Q: The target is a Rap1a immunity protein domain-containing protein from Alphaproteobacteria.

Target sequence: MMKRLFFFALLFLSLPKQDVFAFEDRRTVELMLVGCRFQAQRPAPVRDAEWSQSFECRDALRTIVADGRRQPKFLSSCVPDSVTEHEIARAVVQILERNPERFKERFDIRATTALHEAWPCP

Starting minibinder: MTDHEVFEDFVDKLANAPLSQVKEVRQEELQKLKENYPDLYAQMIAKFGPFLVDDDAKELKEEAEQ

The two are predicted to dock like this:
């Protein structure tokens, strides 16, 4: 029992584990946009839950931005060091809101493509 | 200045800092809050500490979700 299960687990452990797991977050665009609108400085949060949603967006985008130059060429983004987290959230919100038909899709993937559009690497 | 206004100002300063300076601005602004508004600081840490104090906590959370 455990030996065979352990053997399959070892095979999964031997696969290249992506240390940057921007595409393992199952949260949807629709879910994350609530906080991202606050992070883009669209109406200030009032409730603690809204502040937490804003911070969740900031942290998710911070991770995706940090990984941007290491993404494959078709997804890579090169956000300049002079850019602010407000500007990042604003750009992502503006781009994602163009396509409400994609709101059920994964935020990490759509935000990565939005950053590629906004700040493509040369 | 109300506690709400102080907290909003703190968050705005972080959101408007260049990416190259965000960590340093966060450390500096948290210290000012701790010194000048200790009760607010305690409430912010209790409610939002993982988001405000330590980027390493975010990495730990990501590992736990694997």
């Amino acid at each position: 029992m455990m030996k065979r299960l352990f053997f399959f687990a070892l095979l999964f452990l031997s696969l290249p584990k992506q240390d940057v797991f921007a595409f393992e977050d199952r949260r949807t665009v629709e879910l994350m946009l609530v906080g991202c609108r606050f992070q883009a400085q669209r109406p200030a949060p009032v409730r603690d839950a809204e502040w937490s949603q804003s911070f969740e967006c900031r942290d998710a985008l911070r991770t995706i931005v940090a990984d941007g130059r290491r993404q494959p060429k078709f997804l890579s983004s090169c956000v300049p060091d002079s850019v602010t987290e407000h500007e990042i959230a604003r750009a992502v919100v503006q781009i994602l809101e163009r396509n409400p038909e994609r709101f059920k899709e994964r935020f990490d993937i759509r935000a990565t493509t939005a950053l590629h559009e906004a700040w493509p690497c040369p | 200045m109300t506690d709400h206004e102080v907290f909003e100002d703190f968050v705005d300063k972080l959101a408007n800092a260049p990416l190259s300076q965000v960590k340093e601005v966060r450390q500096e602004e948290l210290q000012k809050l701790k010194e000048n508004y200790p009760d607010l600081y305690a409430q912010m840490i209790a409610k939002f500490g993982p988001f405000l104090v330590d980027d390493d906590a975010k990495e730990l959370k990501e590992e736990a979700e694997q």

A: The structures and outcomes discussed here all come from a structure prediction model, with no binding measurements behind them.

Q: What does A15E, in the binder's first helix, do?

A: Predicted affinity is lower, so the starting design remains the baseline. The binder's A15 rests against the target's H86, and its backbone hydrogen bonds to the backbones of target E85 and H86. With glutamate, the model cannot place the binder reliably. Where main chains approach so closely, a long, charged side chain is probably hard to accommodate.

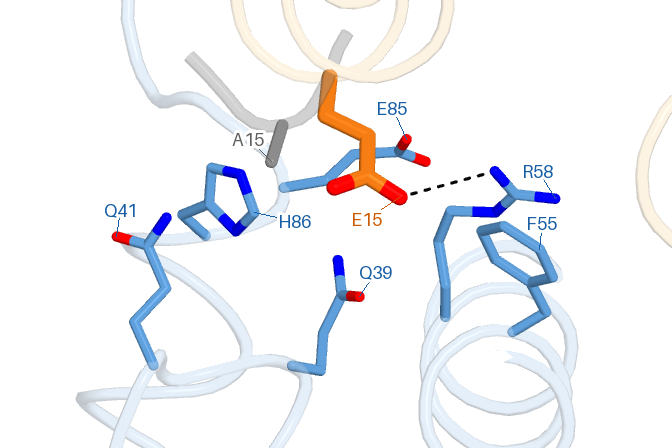
Binder swap A15E, with the old side chain in gray, the new one in orange and target residues, including E85 and H86, in blue. The close-ups each come from a single predicted structure, whose polar contacts are dashed; a bond that most other predictions lack is treated as absent in the text.

Q: And K47H, in the third helix?

A: This mutant comes out far behind in the prediction. The binder's K47 lies against the target's D48 and forms a salt bridge with it, whereas the histidine mutant has no dependable pose. Histidine is shorter and mostly uncharged at neutral pH, so it is likely a poor partner for that aspartate.

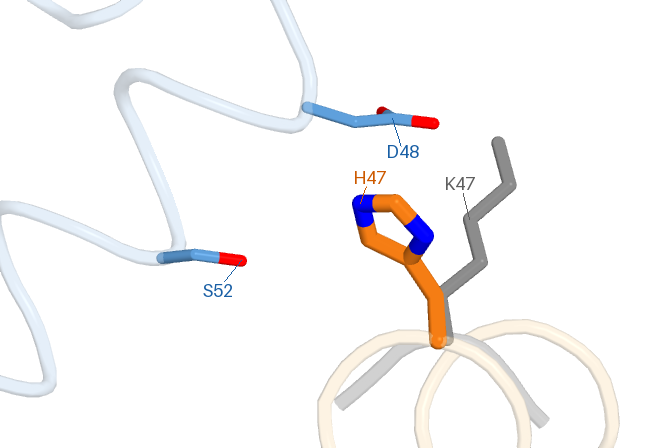
Binder swap K47H, overlaid on the baseline pose beside target D48 and S52.

Q: How does L19M fare, in the loop after the first helix?

A: Its predicted affinity is much lower. The binder's L19 makes backbone hydrogen bonds with target D81 and V83 while nestling against D81 and I88. With methionine, the binding arrangement becomes uncertain. Both residues are hydrophobic, which suggests that leucine's branched shape matters, perhaps by steadying the loop for backbone pairing.

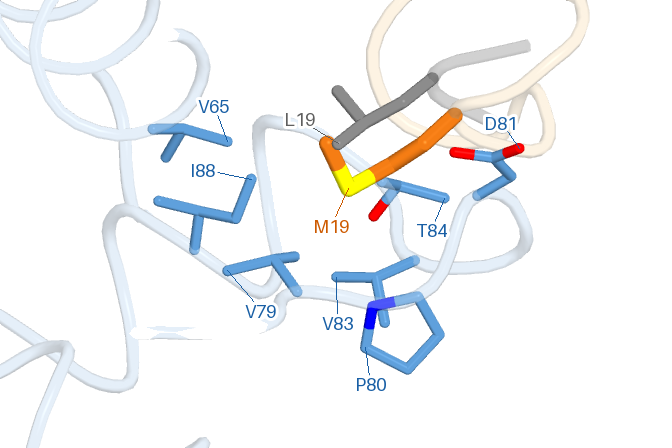
Binder swap L19M on the baseline pose, among target residues including D81, V83 and I88.

Q: What about E8M, in the first helix?

A: It falls far behind the baseline in the prediction. The binder's E8 leans on the target's W51, and the mutant yields no trustworthy complex. Methionine can usually sit well against a tryptophan ring, so the contacts do not explain this loss.

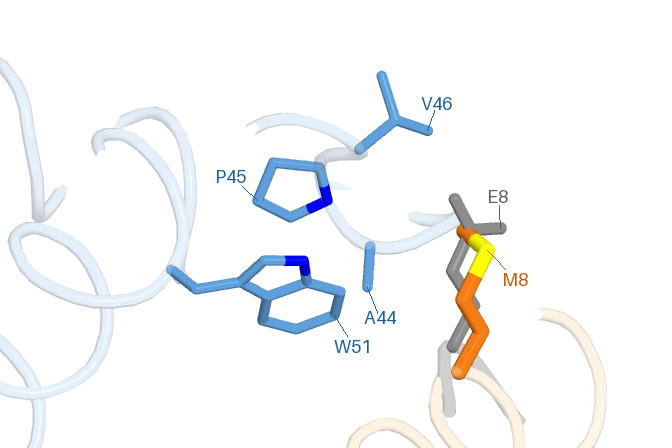
Binder swap E8M with target A44, P45, V46 and W51.

Q: What happens with D12S, one turn along that helix?

A: Predicted affinity is far lower. The binder's D12 only grazes the target's Q41, yet with serine the model no longer settles on a placement. So faint a contact offers little explanation for so large an effect.

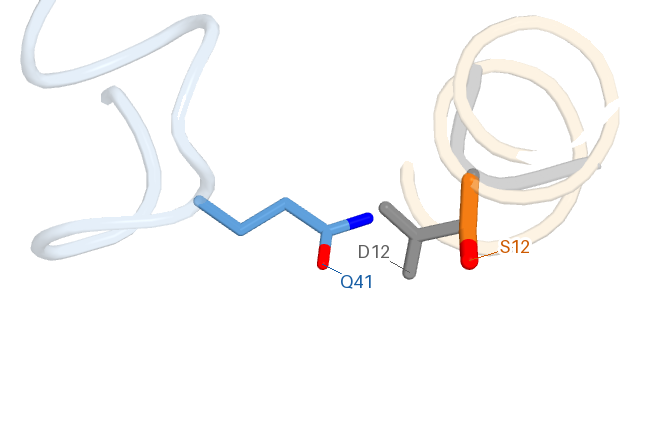
Binder swap D12S, superimposed on the baseline pose near target Q41.

Q: And F48L, in the third helix?

A: The prediction puts it far behind. The binder's F48 fits against target D48, W51 and F55, while the leucine mutant cannot be positioned with confidence. Leucine keeps the hydrophobic character but lacks the broad, flat ring, which may be needed to cover this aromatic patch.

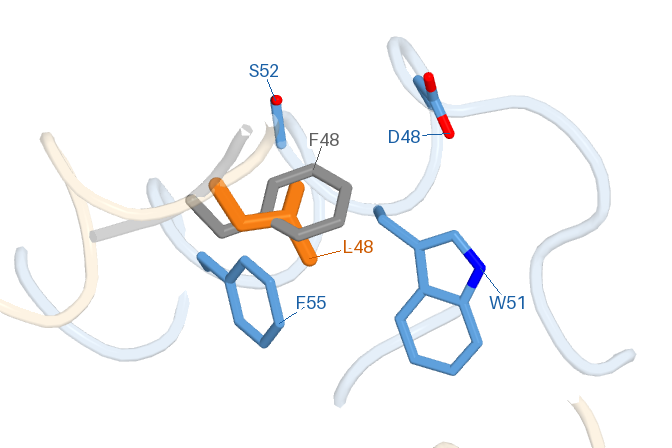
Binder swap F48L on the baseline pose, with target D48, W51, S52 and F55.

Q: What does A15G do in the first helix?

A: Predicted affinity is much higher, and this mutant becomes the baseline. The binder's G15 keeps the backbone hydrogen bonds to target E85 and H86, gives up alanine's packing against H86, and adds a hydrogen bond from its backbone to target T84. Glycine usually costs a helix some stability, but here losing the methyl group plausibly lets the main chain fit the target more closely.

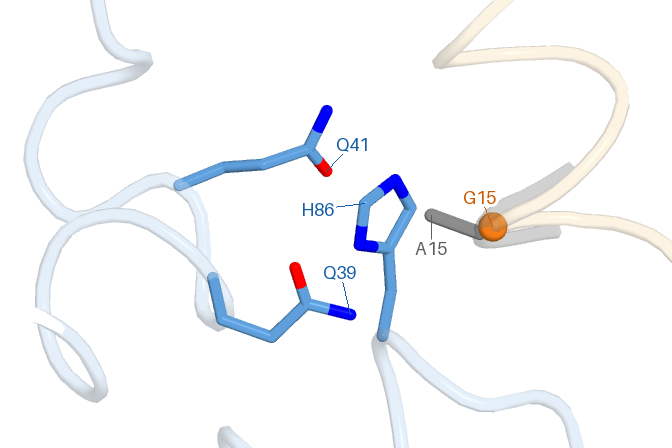
Binder swap A15G with target Q39, Q41 and H86.

Q: With G15 in place, how does F51Y in the third helix compare?

A: It comes out ahead in the prediction and is carried forward. The binder's Y51 preserves phenylalanine's contacts with target S52, F55 and E56, along with the backbone hydrogen bond to target R58. It also gains a hydrogen bond to E56, so the added hydroxyl is a likely source of the benefit. Elsewhere, binder R26 is no longer close to target R62, which may ease repulsion between their positive charges.

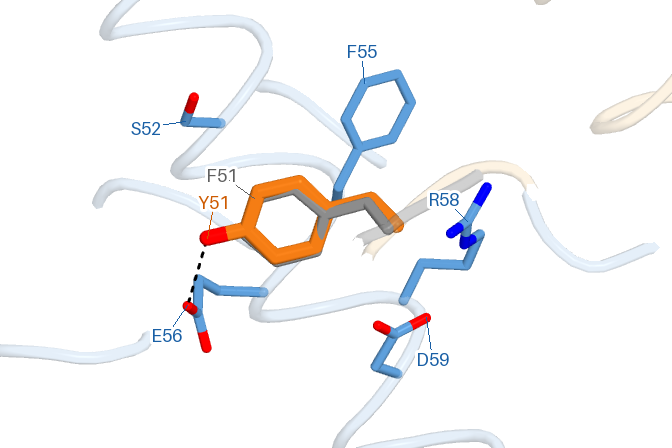
Binder swap F51Y with target S52, F55, E56, R58 and D59.

Q: What about the neighboring swap, L52Y?

A: Predicted affinity is much lower than for the A15G/F51Y baseline. The binder's L52 just brushes the target's F55, and with tyrosine the pose is unreliable. The larger ring may crowd this spot, though the light original contact does not establish that.

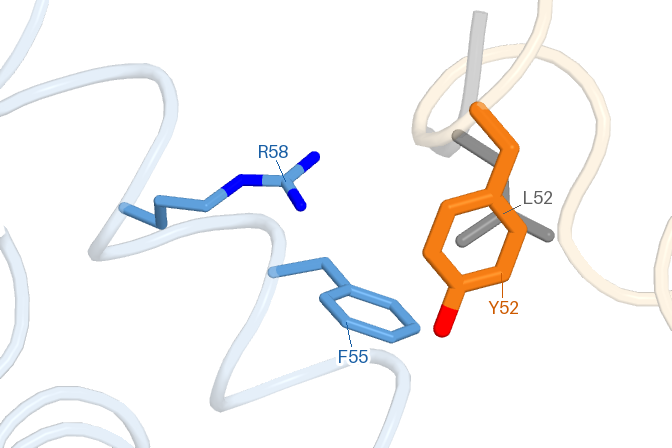
Binder swap L52Y, overlaid on the baseline pose near target F55 and R58.

Q: And K47E, also in the third helix?

A: This one lands far behind in the prediction. The lysine that formed a salt bridge with the target's D48 is gone, and no convincing complex emerges. Glutamate would put a negative charge beside another. Together with K47H, this suggests that binder position 47 needs a positive charge that can reach D48.

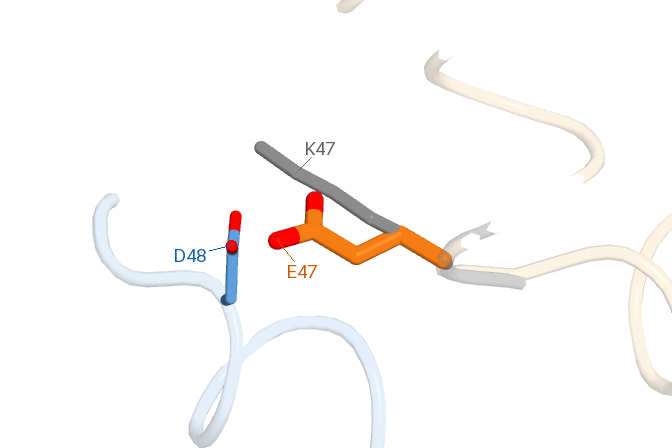
Binder swap K47E on the baseline pose, beside target D48.

Q: How does G15P fare in the first helix?

A: It has far lower predicted affinity. The backbone of binder G15 bonds to target T84, E85 and H86, whereas the proline mutant's placement is uncertain. Proline has no amide hydrogen to donate and its ring restricts the main chain, so it probably disturbs both the helix and this close pairing.

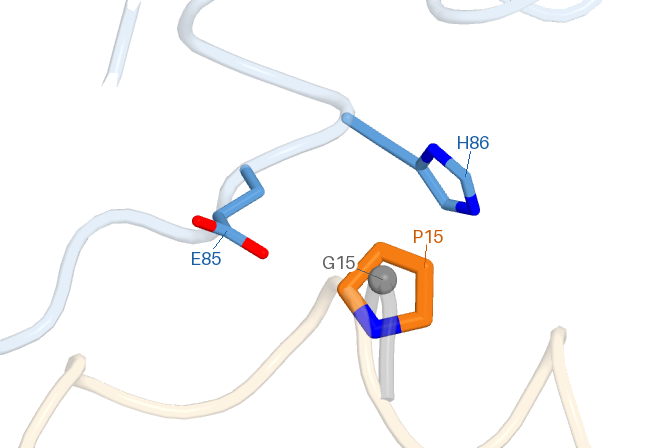
Binder swap G15P, superimposed on the baseline pose with target E85 and H86.

Q: What does H4D do, near the start of the first helix?

A: Predicted affinity is higher, and the swap joins A15G/F51Y in the baseline. The binder's H4 sits against the target's V46, but D4 has no consistent contact with the target, so its contacts do not account for the gain. Aspartate often stabilizes the beginning of a helix, making an effect within the binder one possibility.

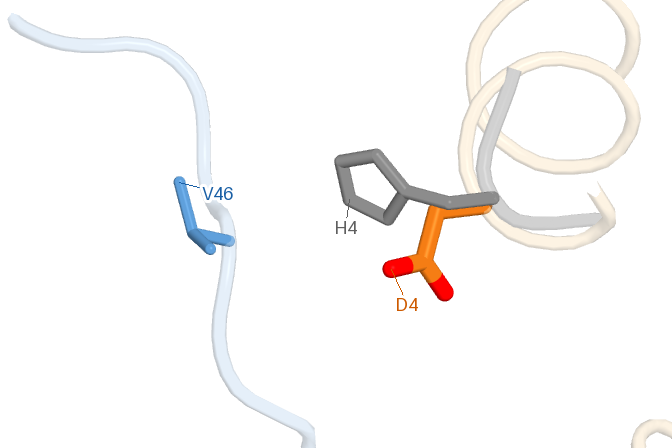
Binder swap H4D with target V46.

Q: And F7S, a turn further along?

A: The prediction is essentially level, and the baseline keeps F7. That binder ring contacts target W51 and F55, while serine reaches only W51. Other contacts shift too: binder E8 meets target V46, and binder D12 rests on target A44 and hydrogen bonds to its backbone. The hydrogen bonds from binder D12 to target Q41 and from binder G15 to target T84, both present in the baseline, disappear. The gains may roughly offset the losses.

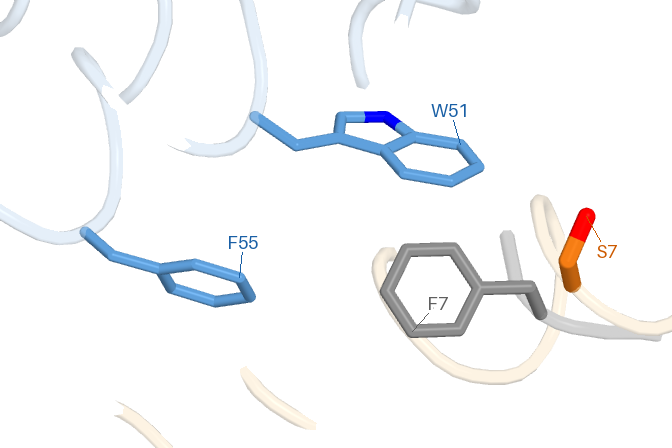
Binder swap F7S with target W51 and F55.

Q: What about F7G at the same position?

A: It comes out behind in the prediction. Binder G7 hardly reaches target W51 and has no contact with F55. As with serine, binder E8 gains target V46, binder D12 bonds to the backbone of target A44, and the bonds to target Q41 and T84 are lost. Here binder V11 also meets A44, but E8 loses its contact with W51. Since serine is tolerated, the missing ring alone is an unlikely cause. Thinner coverage of W51 or a more flexible helix could make the difference.

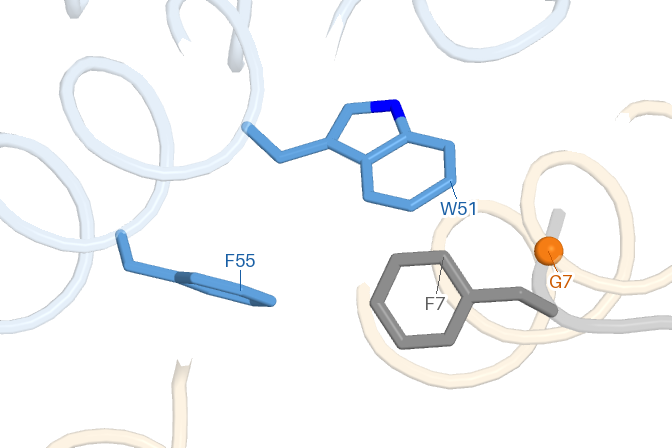
Binder swap F7G with target W51 and F55.

Q: How does Y51K compare, in the third helix?

A: Predicted affinity is much lower. The binder's Y51 lies across target S52, F55 and E56 and hydrogen bonds to E56 and R58, but K51 holds no lasting contact with the target. The bond from binder D12 to target Q41 also goes. Although lysine could in principle pair with E56, this site appears to favor the aromatic surface that phenylalanine and tyrosine share.

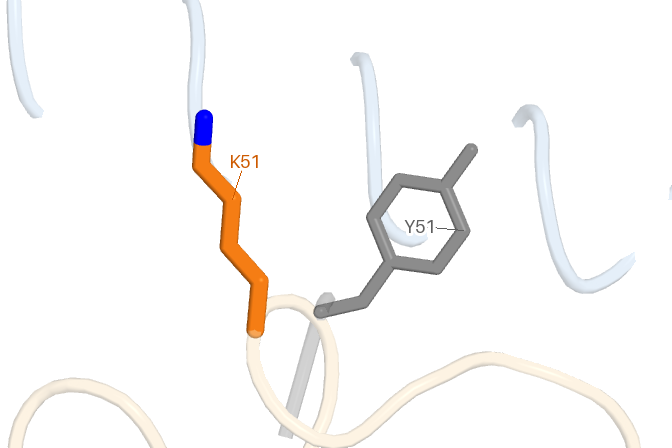
Binder swap Y51K, with the baseline binder overlaid on the mutant's pose and no target residue near enough to draw.

Q: And G15L, in the first helix?

A: The mutant ends up far behind in the prediction. Binder L15 retains the backbone bonds to target E85 and H86 and touches target Q39, but loses the bond to T84. Binder D12 trades its hydrogen bond to target Q41 for a salt bridge with target R42, and binder E8 meets target A44. These new contacts evidently do not compensate. Alanine, glutamate, proline and leucine all trail glycine here, suggesting that a side chain hinders the preferred backbone fit.

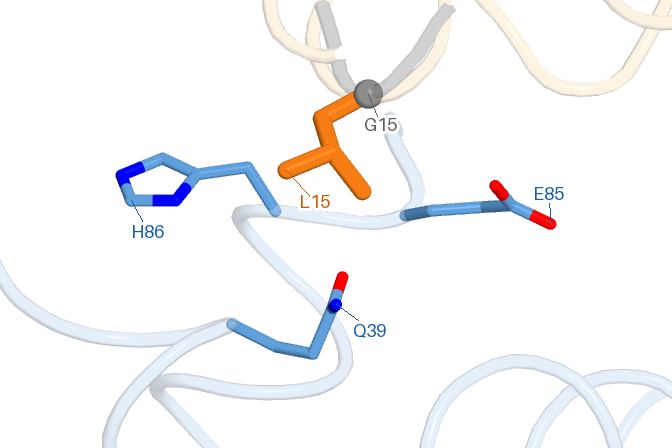
Binder swap G15L with target Q39, E85 and H86.

Q: Which design is best overall?

A: It is H4D/A15G/F51Y, which has a confidently modelled interface and much higher predicted affinity than the starting design.

Its sequence is: MTDDEVFEDFVDKLGNAPLSQVKEVRQEELQKLKENYPDLYAQMIAKFGPYLVDDDAKELKEEAEQ

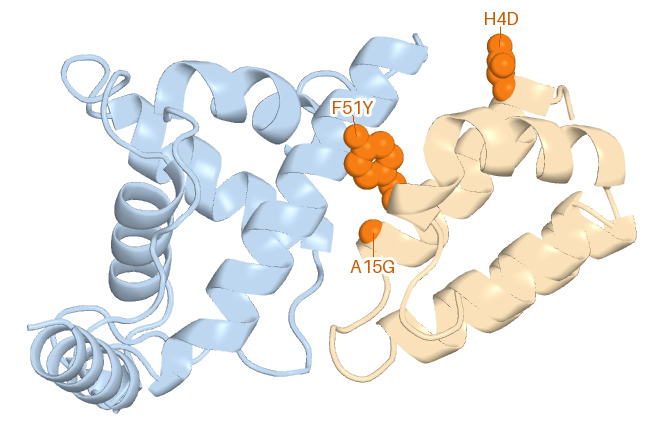
The whole final complex, with the target in pale blue, the binder in pale orange and the H4D/A15G/F51Y swaps as orange spheres.

Q: What does this target want from a binder?

A: The predictions favor close backbone pairing with the target's stretch from D81 to H86. On the binder, that means glycine at position 15, followed by a loop in which P18 rests on target S82, L19 bonds to target D81 and V83, and S20 bonds to D81. Leucine at 19, which also contacts target I88, is strongly preferred to methionine.

They also favor covering the target's W51 and F55, a job shared by binder F7, E8, V11, F48, Y51 and L52. Binder positions 48 and 51 do best with aromatic rings, and tyrosine at 51 adds a hydrogen bond to target E56. Position 7 is more forgiving, accepting serine though losing ground with glycine. Around this patch, the preferred binder residues are lysine at 47, opposite target D48, and aspartate at 12, beside target Q41. Aspartate at 4 and glutamate at 8 are favored for less clear reasons.

The changes to avoid, as far as the predictions go, are adding a side chain at binder position 15, removing the positive charge at 47, dropping the ring at 48 or 51, and putting tyrosine at 52. Even lightly touching positions deserve care, since swaps there can carry a large predicted cost.